# A nanobody interface with a HigB family toxin

The target is a HigB family toxin from a type II toxin-antitoxin system of the Patescibacteria group. The site combines its N-terminal residues and first strand with neighboring helical surfaces.

Target sequence: MPKIYLNPKFHGTCKQFVRRNSARKRHVYKTLLCFRNNPSYPSLHIEKLSHSDIWTIRLDKGNRLFFFWNKTKDTAIFFFVGHHDAYKTIGKK

The binder is a nanobody of 115 residues, with the starting sequence: QLQLVESGGGLVQAGGSMRLSCAASRNVSQWVVGWHRQAPGKQRELVAKIWLIFTDYADSVKGRFTISRDNTKNTVYLQMNSLKVEDTAVYYCAADFGDFSFSYWGQGTQVTVSS

The predicted pose of the binder on its target:
């Protein structure tokens, strides 16, 4: 099972993403729990973004969780949650 | 194995405050940790749980109780404010490295709220 680290940027984007929507909070929670239990579940739709170390997990049609692996690949470091098109700016860093 | 030890229970007047502590024998930062309680003649109920940044509360304690953790001390806390006689129960710390099936339990600490 991978370790999950939610960095300070993730805390901010997650708070904004779920502020008015308890269903979003529950969905983020269940998706992260599903990932922790088995990152290979097909319903997660985990994808590596081209030309980057950034991975995404599907929340719904428009939204993703964004993470990268640490060096030993035992810890997933989550840094953003939001629209999938945020890739255009996040992938440049 | 994981061992859990609760502390901080006792007698308190209604309207008062109390803080329970759950000391874990190892790091539980990746674990689901929850506080449960059982009043006499009632079923054990989940009061609060914490996983990562996510917290959740029973409706009966929402706004009065706060779960938190200190990972440097491997300790999870339950801050209980505005206590009511109905909060009288044995409080148990429980933990699981899974889907809330709570496989590890403390021995419990008594909380008694007098009017």
């Amino acid at each position: 099972m991978p370790k999950i680290y939610l960095n300070p940027k993730f805390h901010g984007t997650c708070k904004q993403f779920v502020r008015r929507n308890s269903a979003r909070k529950r969905h983020v929670y269940k998706t992260l729990l599903c990932f922790r239990n088995n990152p290979s579940y097909p319903s997660l739709h985990i994808e590596k973004l081209s030309h980057s170390d950034i991975w995404t997990i599907r929340l719904d049609k428009g939204n993703r969780l964004f993470f990268f692996w640490n060096k030993t690949k035992d810890t997933a470091i989550f840094f953003f949650v939001g629209h999938h098109d945020a890739y255009k700016t996040i992938g440049k860093k | 194995q994981l061992q859990l030890v609760e502390s901080g229970g006792g007698l308190v007047q209604a309207g008062g405050s109390m803080r329970l502590s759950c000391a874990a024998s190892r790091n539980v930062s990746q674990w689901v940790v929850g506080w449960h309680r059982q009043a006499p003649g009632k079923q054990r109920e989940l009061v609060a749980k914490i996983w990562l940044i996510f917290t959740d509360y029973a409706d009966s304690v929402k706004g009065r109780f706060t779960i938190s953790r200190d990972n440097t001390k491997n300790t999870v806390y339950l801050q209980m404010n505005s206590l009511k006689v109905e909060d009288t129960a044995v409080y148990y710390c429980a933990a699981d490295f899974g889907d809330f099936s709570f496989s590890y339990w403390g021995q419990g600490t008594q909380v008694t709220v007098s009017s």

Numbering is sequential along each chain and follows no antibody scheme. All structures are computed, and every outcome is a prediction drawn from a modeled interface, not a measurement. Each trial changes the binder and is compared with the current lead, the best design up to that point.

## The CDR2 and CDR1 contacts

The first trial, Phe54→Tyr, adds a hydroxyl to a CDR2 ring that rests against target Lys25, Val28, Tyr29 and Leu32. The variant is predicted to bind less strongly. It cannot be placed reliably on the target, but a polar group may be costly on this largely nonpolar surface.

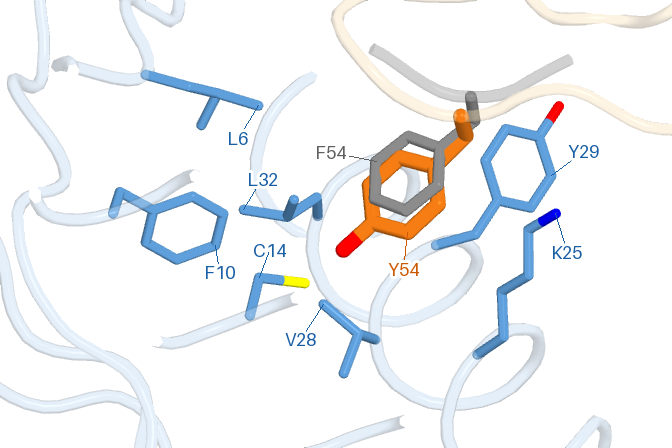
Phe54→Tyr, with the old side chain gray, the new one orange and target residues, including Lys25, Val28, Tyr29 and Leu32, blue. In every panel, a dashed line is a polar contact in that particular model; a bond that most other predictions lack is treated as absent in the text.

Gln30→Met alters a CDR1 residue that lies against target Lys3, hydrogen-bonds to the backbone of target Ile4 and bonds through its own backbone to target Arg36. The complex is expected to be far looser than with the current lead. Its geometry is uncertain, though methionine's lack of a hydrogen-bonding amide offers a likely reason.

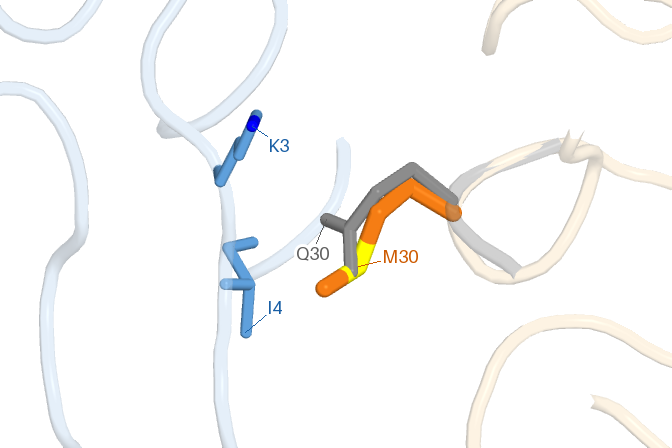
Gln30→Met, laid onto the earlier pose beside target Lys3 and Ile4.

Phe54→Val puts a small, branched side chain where the ring meets target Lys25, Val28, Tyr29 and Leu32. The predicted effect is strongly unfavorable. No dependable pose emerges, and valine is presumably too short to cover this helical surface.

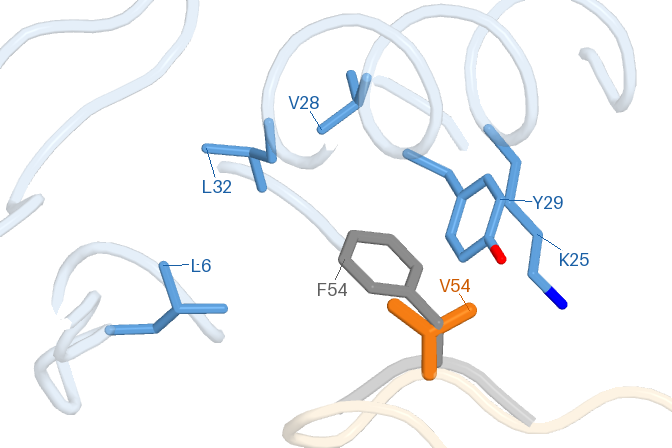
Phe54→Val, laid onto the earlier pose near target Val28, Tyr29 and Leu32.

Ile53→Asp introduces a charge where CDR2 touches target Leu6 and His11. With aspartate in place, the binder is predicted to underperform the current lead by a wide margin. Its contacts are unresolved, but burying a carboxylate against leucine would plausibly sacrifice both hydration and hydrophobic packing.

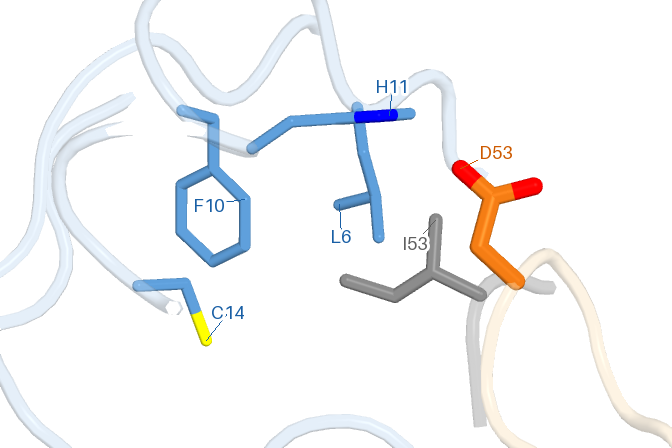
Ile53→Asp, laid onto the earlier pose near target Leu6, Phe10, His11 and Cys14.

## CDR3 and the surface around target Arg36

Asp99→Met changes a CDR3 residue with no persistent target contact. Carrying methionine, the binder forms a modeled interaction about as strong as that of the current lead, so the starting design stays. Methionine also finds no lasting partner, which may explain why its hydrophobic surface adds nothing.

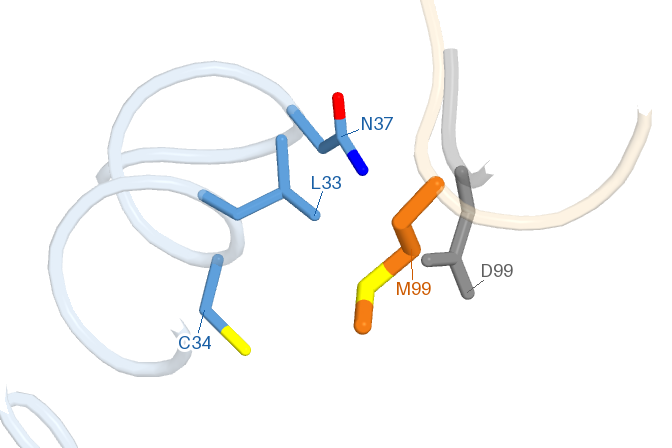
Asp99→Met, with target Leu33, Cys34 and Asn37.

Gly98→Arg adds a long, positive side chain where the binder only grazes target Leu33 and Arg36. The variant is predicted to outperform the current lead and takes its place. Arginine brushes target Met1, Leu33, Arg36 and Asn37, while binder Asp99 gains a hydrogen bond to target Tyr29. Such light direct contact suggests that the benefit may come from how the loop sits.

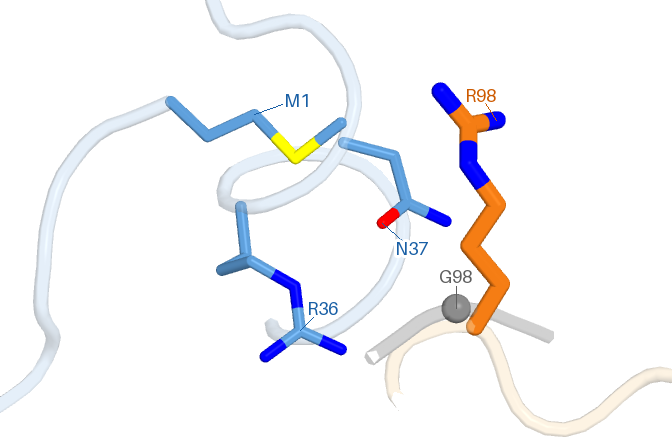
Gly98→Arg, with target Met1, Arg36 and Asn37.

Phe97→Glu replaces a residue that now leans on target Met1 and Arg36 and makes a backbone hydrogen bond to the latter. The variant is predicted to bind about as strongly and is not retained. Glutamate keeps only the Met1 contact. Attraction to the nearby target arginine may offset what is lost, although no salt bridge appears.

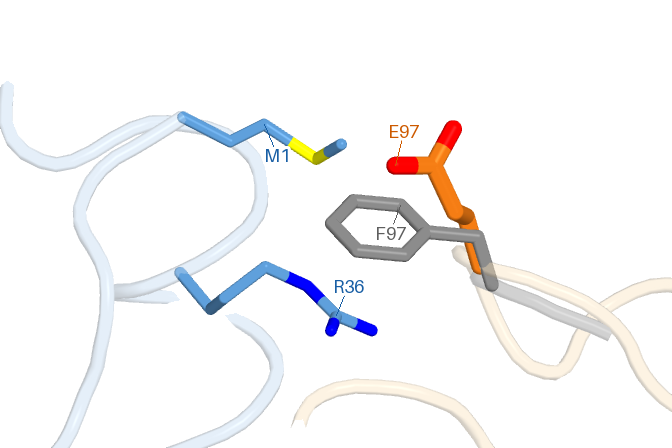
Phe97→Glu, with target Met1 and Arg36.

Phe97→Asp substitutes a shorter acid for the same ring beside target Met1 and Arg36. The complex is expected to be tighter, and the change is carried forward with Arg98. Aspartate gives up the packing but keeps the backbone bond to target Arg36. Binder Arg98 gains its own backbone bond to that residue, and binder Phe100 settles against target Leu33 and Arg36. Hydrogen bonds from binder Gln30, Thr55 and Asp99 to target Arg36, Lys25 and Tyr29, respectively, disappear. Since glutamate brings no gain, a loop shape favored by the shorter side chain is a likelier cause than charge alone.

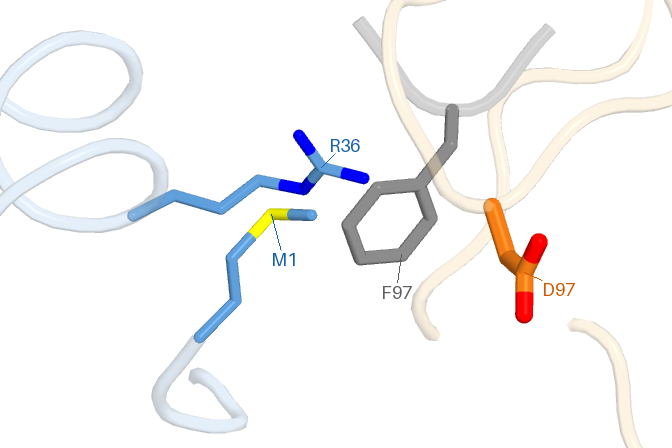
Phe97→Asp, with target Met1 and Arg36.

Arg98→Gly restores the original residue at a position whose backbone now bonds to target Arg36. The computed effect is strongly unfavorable, and the binder has no reliable placement. Glycine could make the same backbone bond, so the side chain may help through its charge or by restricting the loop's motion.

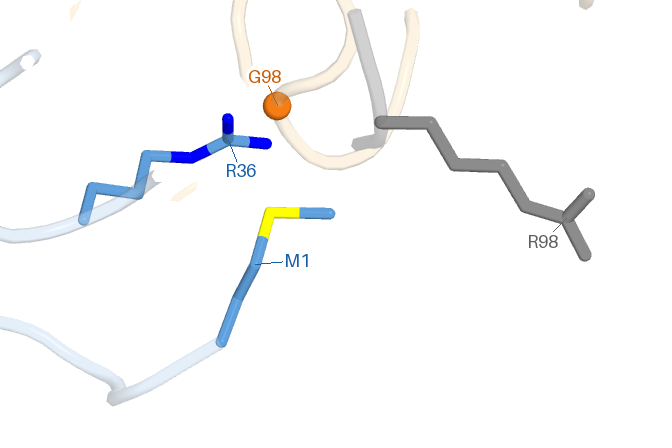
Arg98→Gly, laid onto the earlier pose beside target Met1 and Arg36.

## The nonpolar side chains of CDR2 and CDR3

Phe54→Ile offers an aliphatic side chain to target Lys25, Val28, Tyr29 and Leu32 in place of the ring. With this change, the binder is predicted to fall far below the current lead. The pose is uncertain, but together with valine the result suggests that hydrophobicity is insufficient without the ring's reach and flat shape.

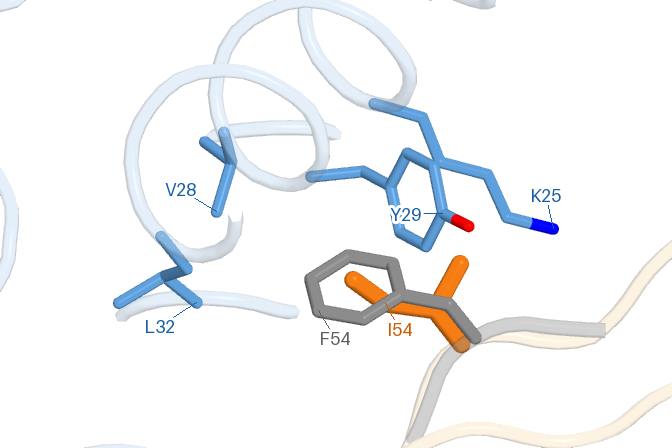
Phe54→Ile, with target Lys25, Val28, Tyr29 and Leu32.

Phe100→Leu removes the CDR3 ring lying against target Leu33 and Arg36. Carrying leucine, the binder forms a weaker modeled interaction than the current lead. Leucine holds no consistent contact, probably because it cannot span the same gap. Binder Gln30 recovers its backbone bond to target Arg36, evidently without making up the loss.

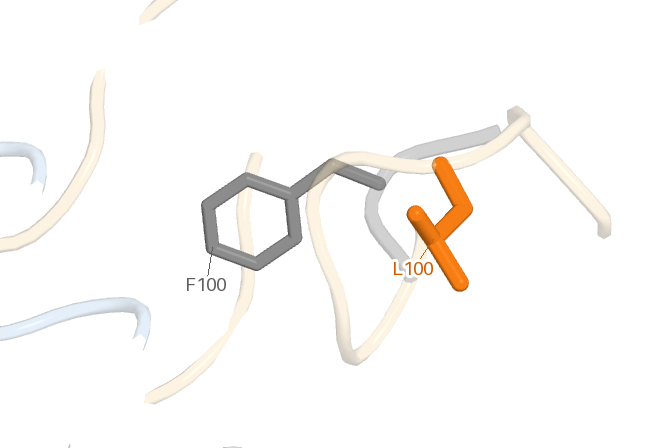
Phe100→Leu, with the old binder laid onto the new pose and no target residue close enough to draw.

Phe100→Tyr instead adds a hydroxyl to the ring that meets target Leu33 and Arg36. Its predicted standing is below the current lead. Tyrosine only skims target Asn37, and binder Arg98 loses its backbone bond to target Arg36. Elsewhere, binder Ile53 gains contact with target His11, and binder Gln30 and Thr55 regain their backbone bonds. The hydroxyl may keep the ring from seating, at a cost that outweighs these gains.

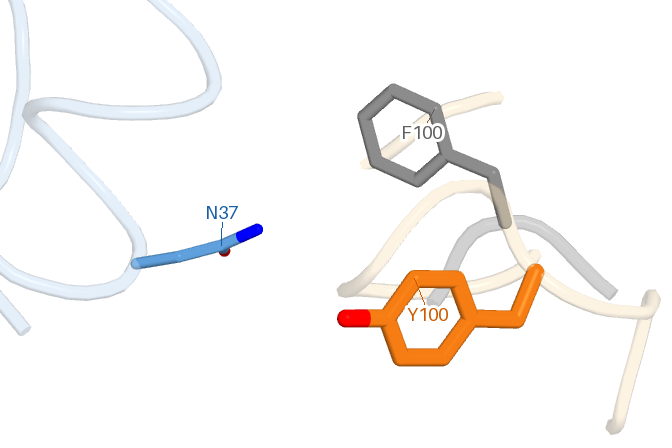
Phe100→Tyr beside target Asn37, with the old binder laid onto the new pose.

Leu52→Thr places a smaller, more polar residue where CDR2 covers target Ile4 and Leu6. The variant is predicted to bind far less strongly. Threonine retains only Leu6, and the pose shifts. Binder Gln30 moves from target Lys3 and Ile4 to Tyr5 and the Leu6 backbone, binder Trp51 loses target Leu33, and binder Ile53 picks up target His11. Leucine's bulk thus appears to keep the binder aligned along the strand.

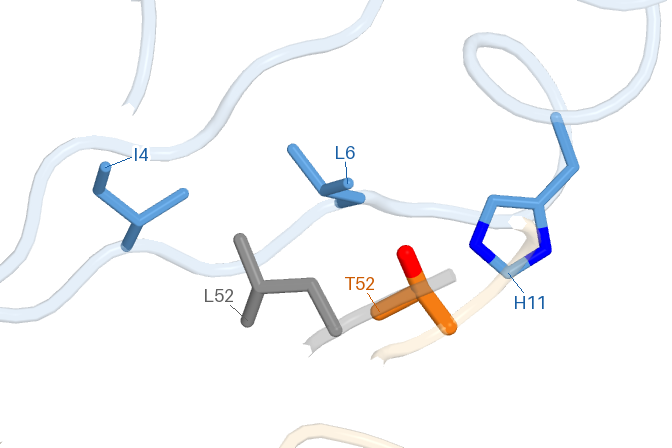
Leu52→Thr, with target Ile4, Leu6 and His11.

Phe54→Tyr is next tried alongside Asp97 and Arg98, with the original ring still facing target Lys25, Val28, Tyr29 and Leu32. The complex is expected to be far looser than with the current lead. Again no trustworthy pose results, consistent with a surface that accommodates the hydroxyl poorly in either background.

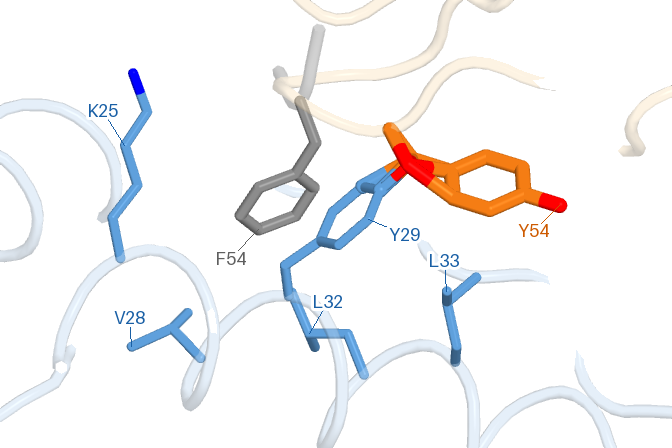
Phe54→Tyr, with target Lys25, Val28, Tyr29, Leu32 and Leu33.

## The polar positions of CDR1 and CDR3

Gln30→Asp shortens and charges the residue that touches target Lys3 and bonds to the target Ile4 backbone. The predicted effect is unfavorable. Aspartate stays against Lys3 but loses the hydrogen bond, while binder Trp51 and Phe100 lose contact with target Ile4 and Arg36, respectively. An acid beside lysine apparently cannot replace glutamine's length and ability to donate a hydrogen bond.

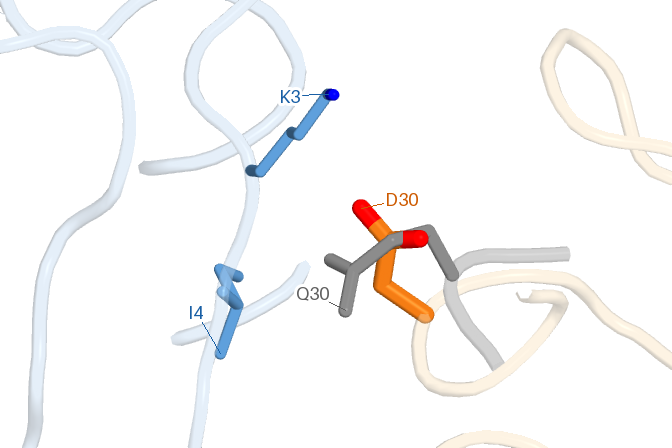
Gln30→Asp, with target Lys3 and Ile4.

Asp99→Gly removes a side chain that has no stable target partner in the current lead. With glycine in place, the binder is predicted to outperform that design by a wide margin and becomes the current lead. Glycine itself only grazes target Leu33. Binder Gln30 and Thr55 regain backbone bonds to target Arg36 and Lys25, and binder Ile53 meets target His11. Meanwhile, binder Phe54 leaves target Lys25, and binder Asp97 and Arg98 lose their backbone bonds to target Arg36. Methionine also removed the charge, without benefit, albeit in the starting design. Glycine's small size or backbone freedom therefore seems the likelier cause, perhaps letting the other loops settle.

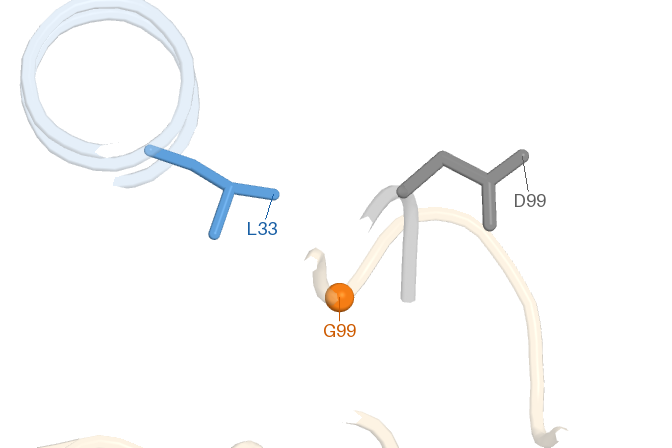
Asp99→Gly beside target Leu33, with the old binder laid onto the new pose.

Arg98→Lys exchanges one positive side chain for another at a position whose backbone now bonds to target Asn37. Carrying lysine, the binder forms a modeled interaction that roughly matches the current lead, and arginine stays. Lysine preserves the bond and also rests against Asn37, suggesting that either long, basic residue serves.

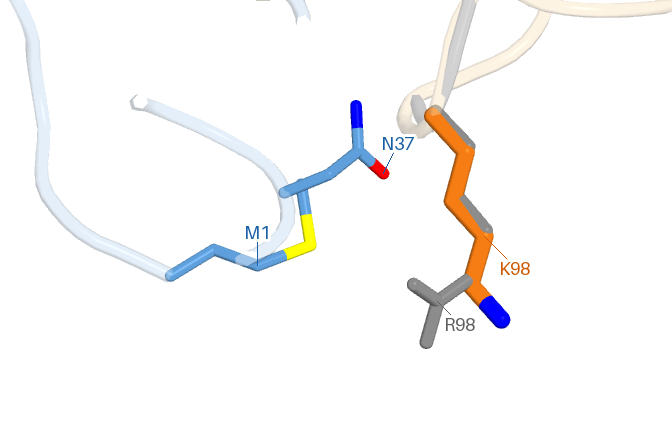
Arg98→Lys, with target Met1 and Asn37.

Gln30→Trp puts a bulky ring where glutamine contacts target Lys3, Ile4 and Arg36 and hydrogen-bonds to the latter two. The variant's predicted standing is far below the current lead. Its placement is unresolved, but the rigid indole probably cannot reproduce the slender amide's approach to the strand.

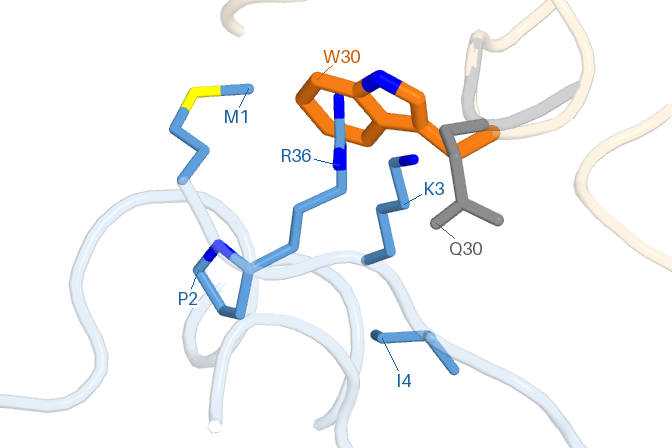
Gln30→Trp, laid onto the earlier pose near target Lys3, Ile4 and Arg36.

## The whole interface

The best design carries Phe97→Asp + Gly98→Arg + Asp99→Gly. Its interface is modeled with confidence, and it is predicted to bind far more strongly than the starting design.

Final sequence: QLQLVESGGGLVQAGGSMRLSCAASRNVSQWVVGWHRQAPGKQRELVAKIWLIFTDYADSVKGRFTISRDNTKNTVYLQMNSLKVEDTAVYYCAADDRGFSFSYWGQGTQVTVSS

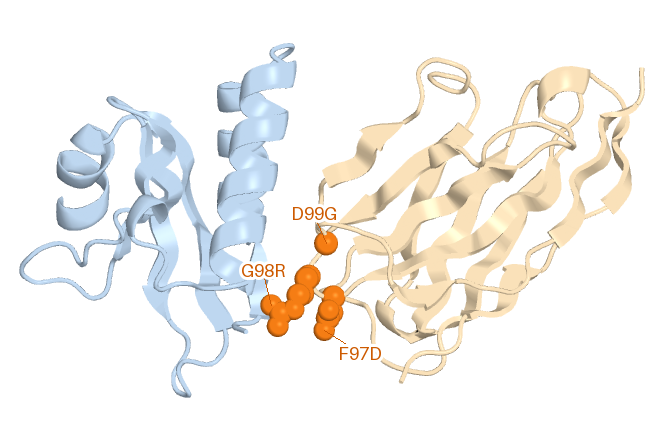
The final complex, with the target pale blue, the binder pale orange and Phe97→Asp + Gly98→Arg + Asp99→Gly marked by orange spheres.

The predictions favor a hydrophobic CDR2 bridging the target's strand and helices. Binder Trp51 contacts target Ile4, Tyr29, Leu32, Leu33 and Arg36, although no trial tests its replacement. Binder Leu52 covers target Ile4 and Leu6, and binder Ile53 covers target Leu6 and His11. Binder Phe54 fits against target Cys14, Val28, Tyr29 and Leu32, while the adjacent Thr55 backbone bonds to target Lys25.

Around this core, they favor glutamine at binder position 30 to bond with the target Ile4 backbone, and phenylalanine at 100 against target Leu33 and Asn37. The intervening stretch of CDR3 that faces this site seems to contribute mainly through loop shape, with aspartate at 97, arginine or lysine at 98 and glycine at 99. The predictions discourage replacing the amide at 30, putting smaller polar or charged residues at 52 or 53, and using glycine at 98. At 54 and 100 they favor a plain phenyl ring over both a hydroxylated ring and a smaller aliphatic side chain.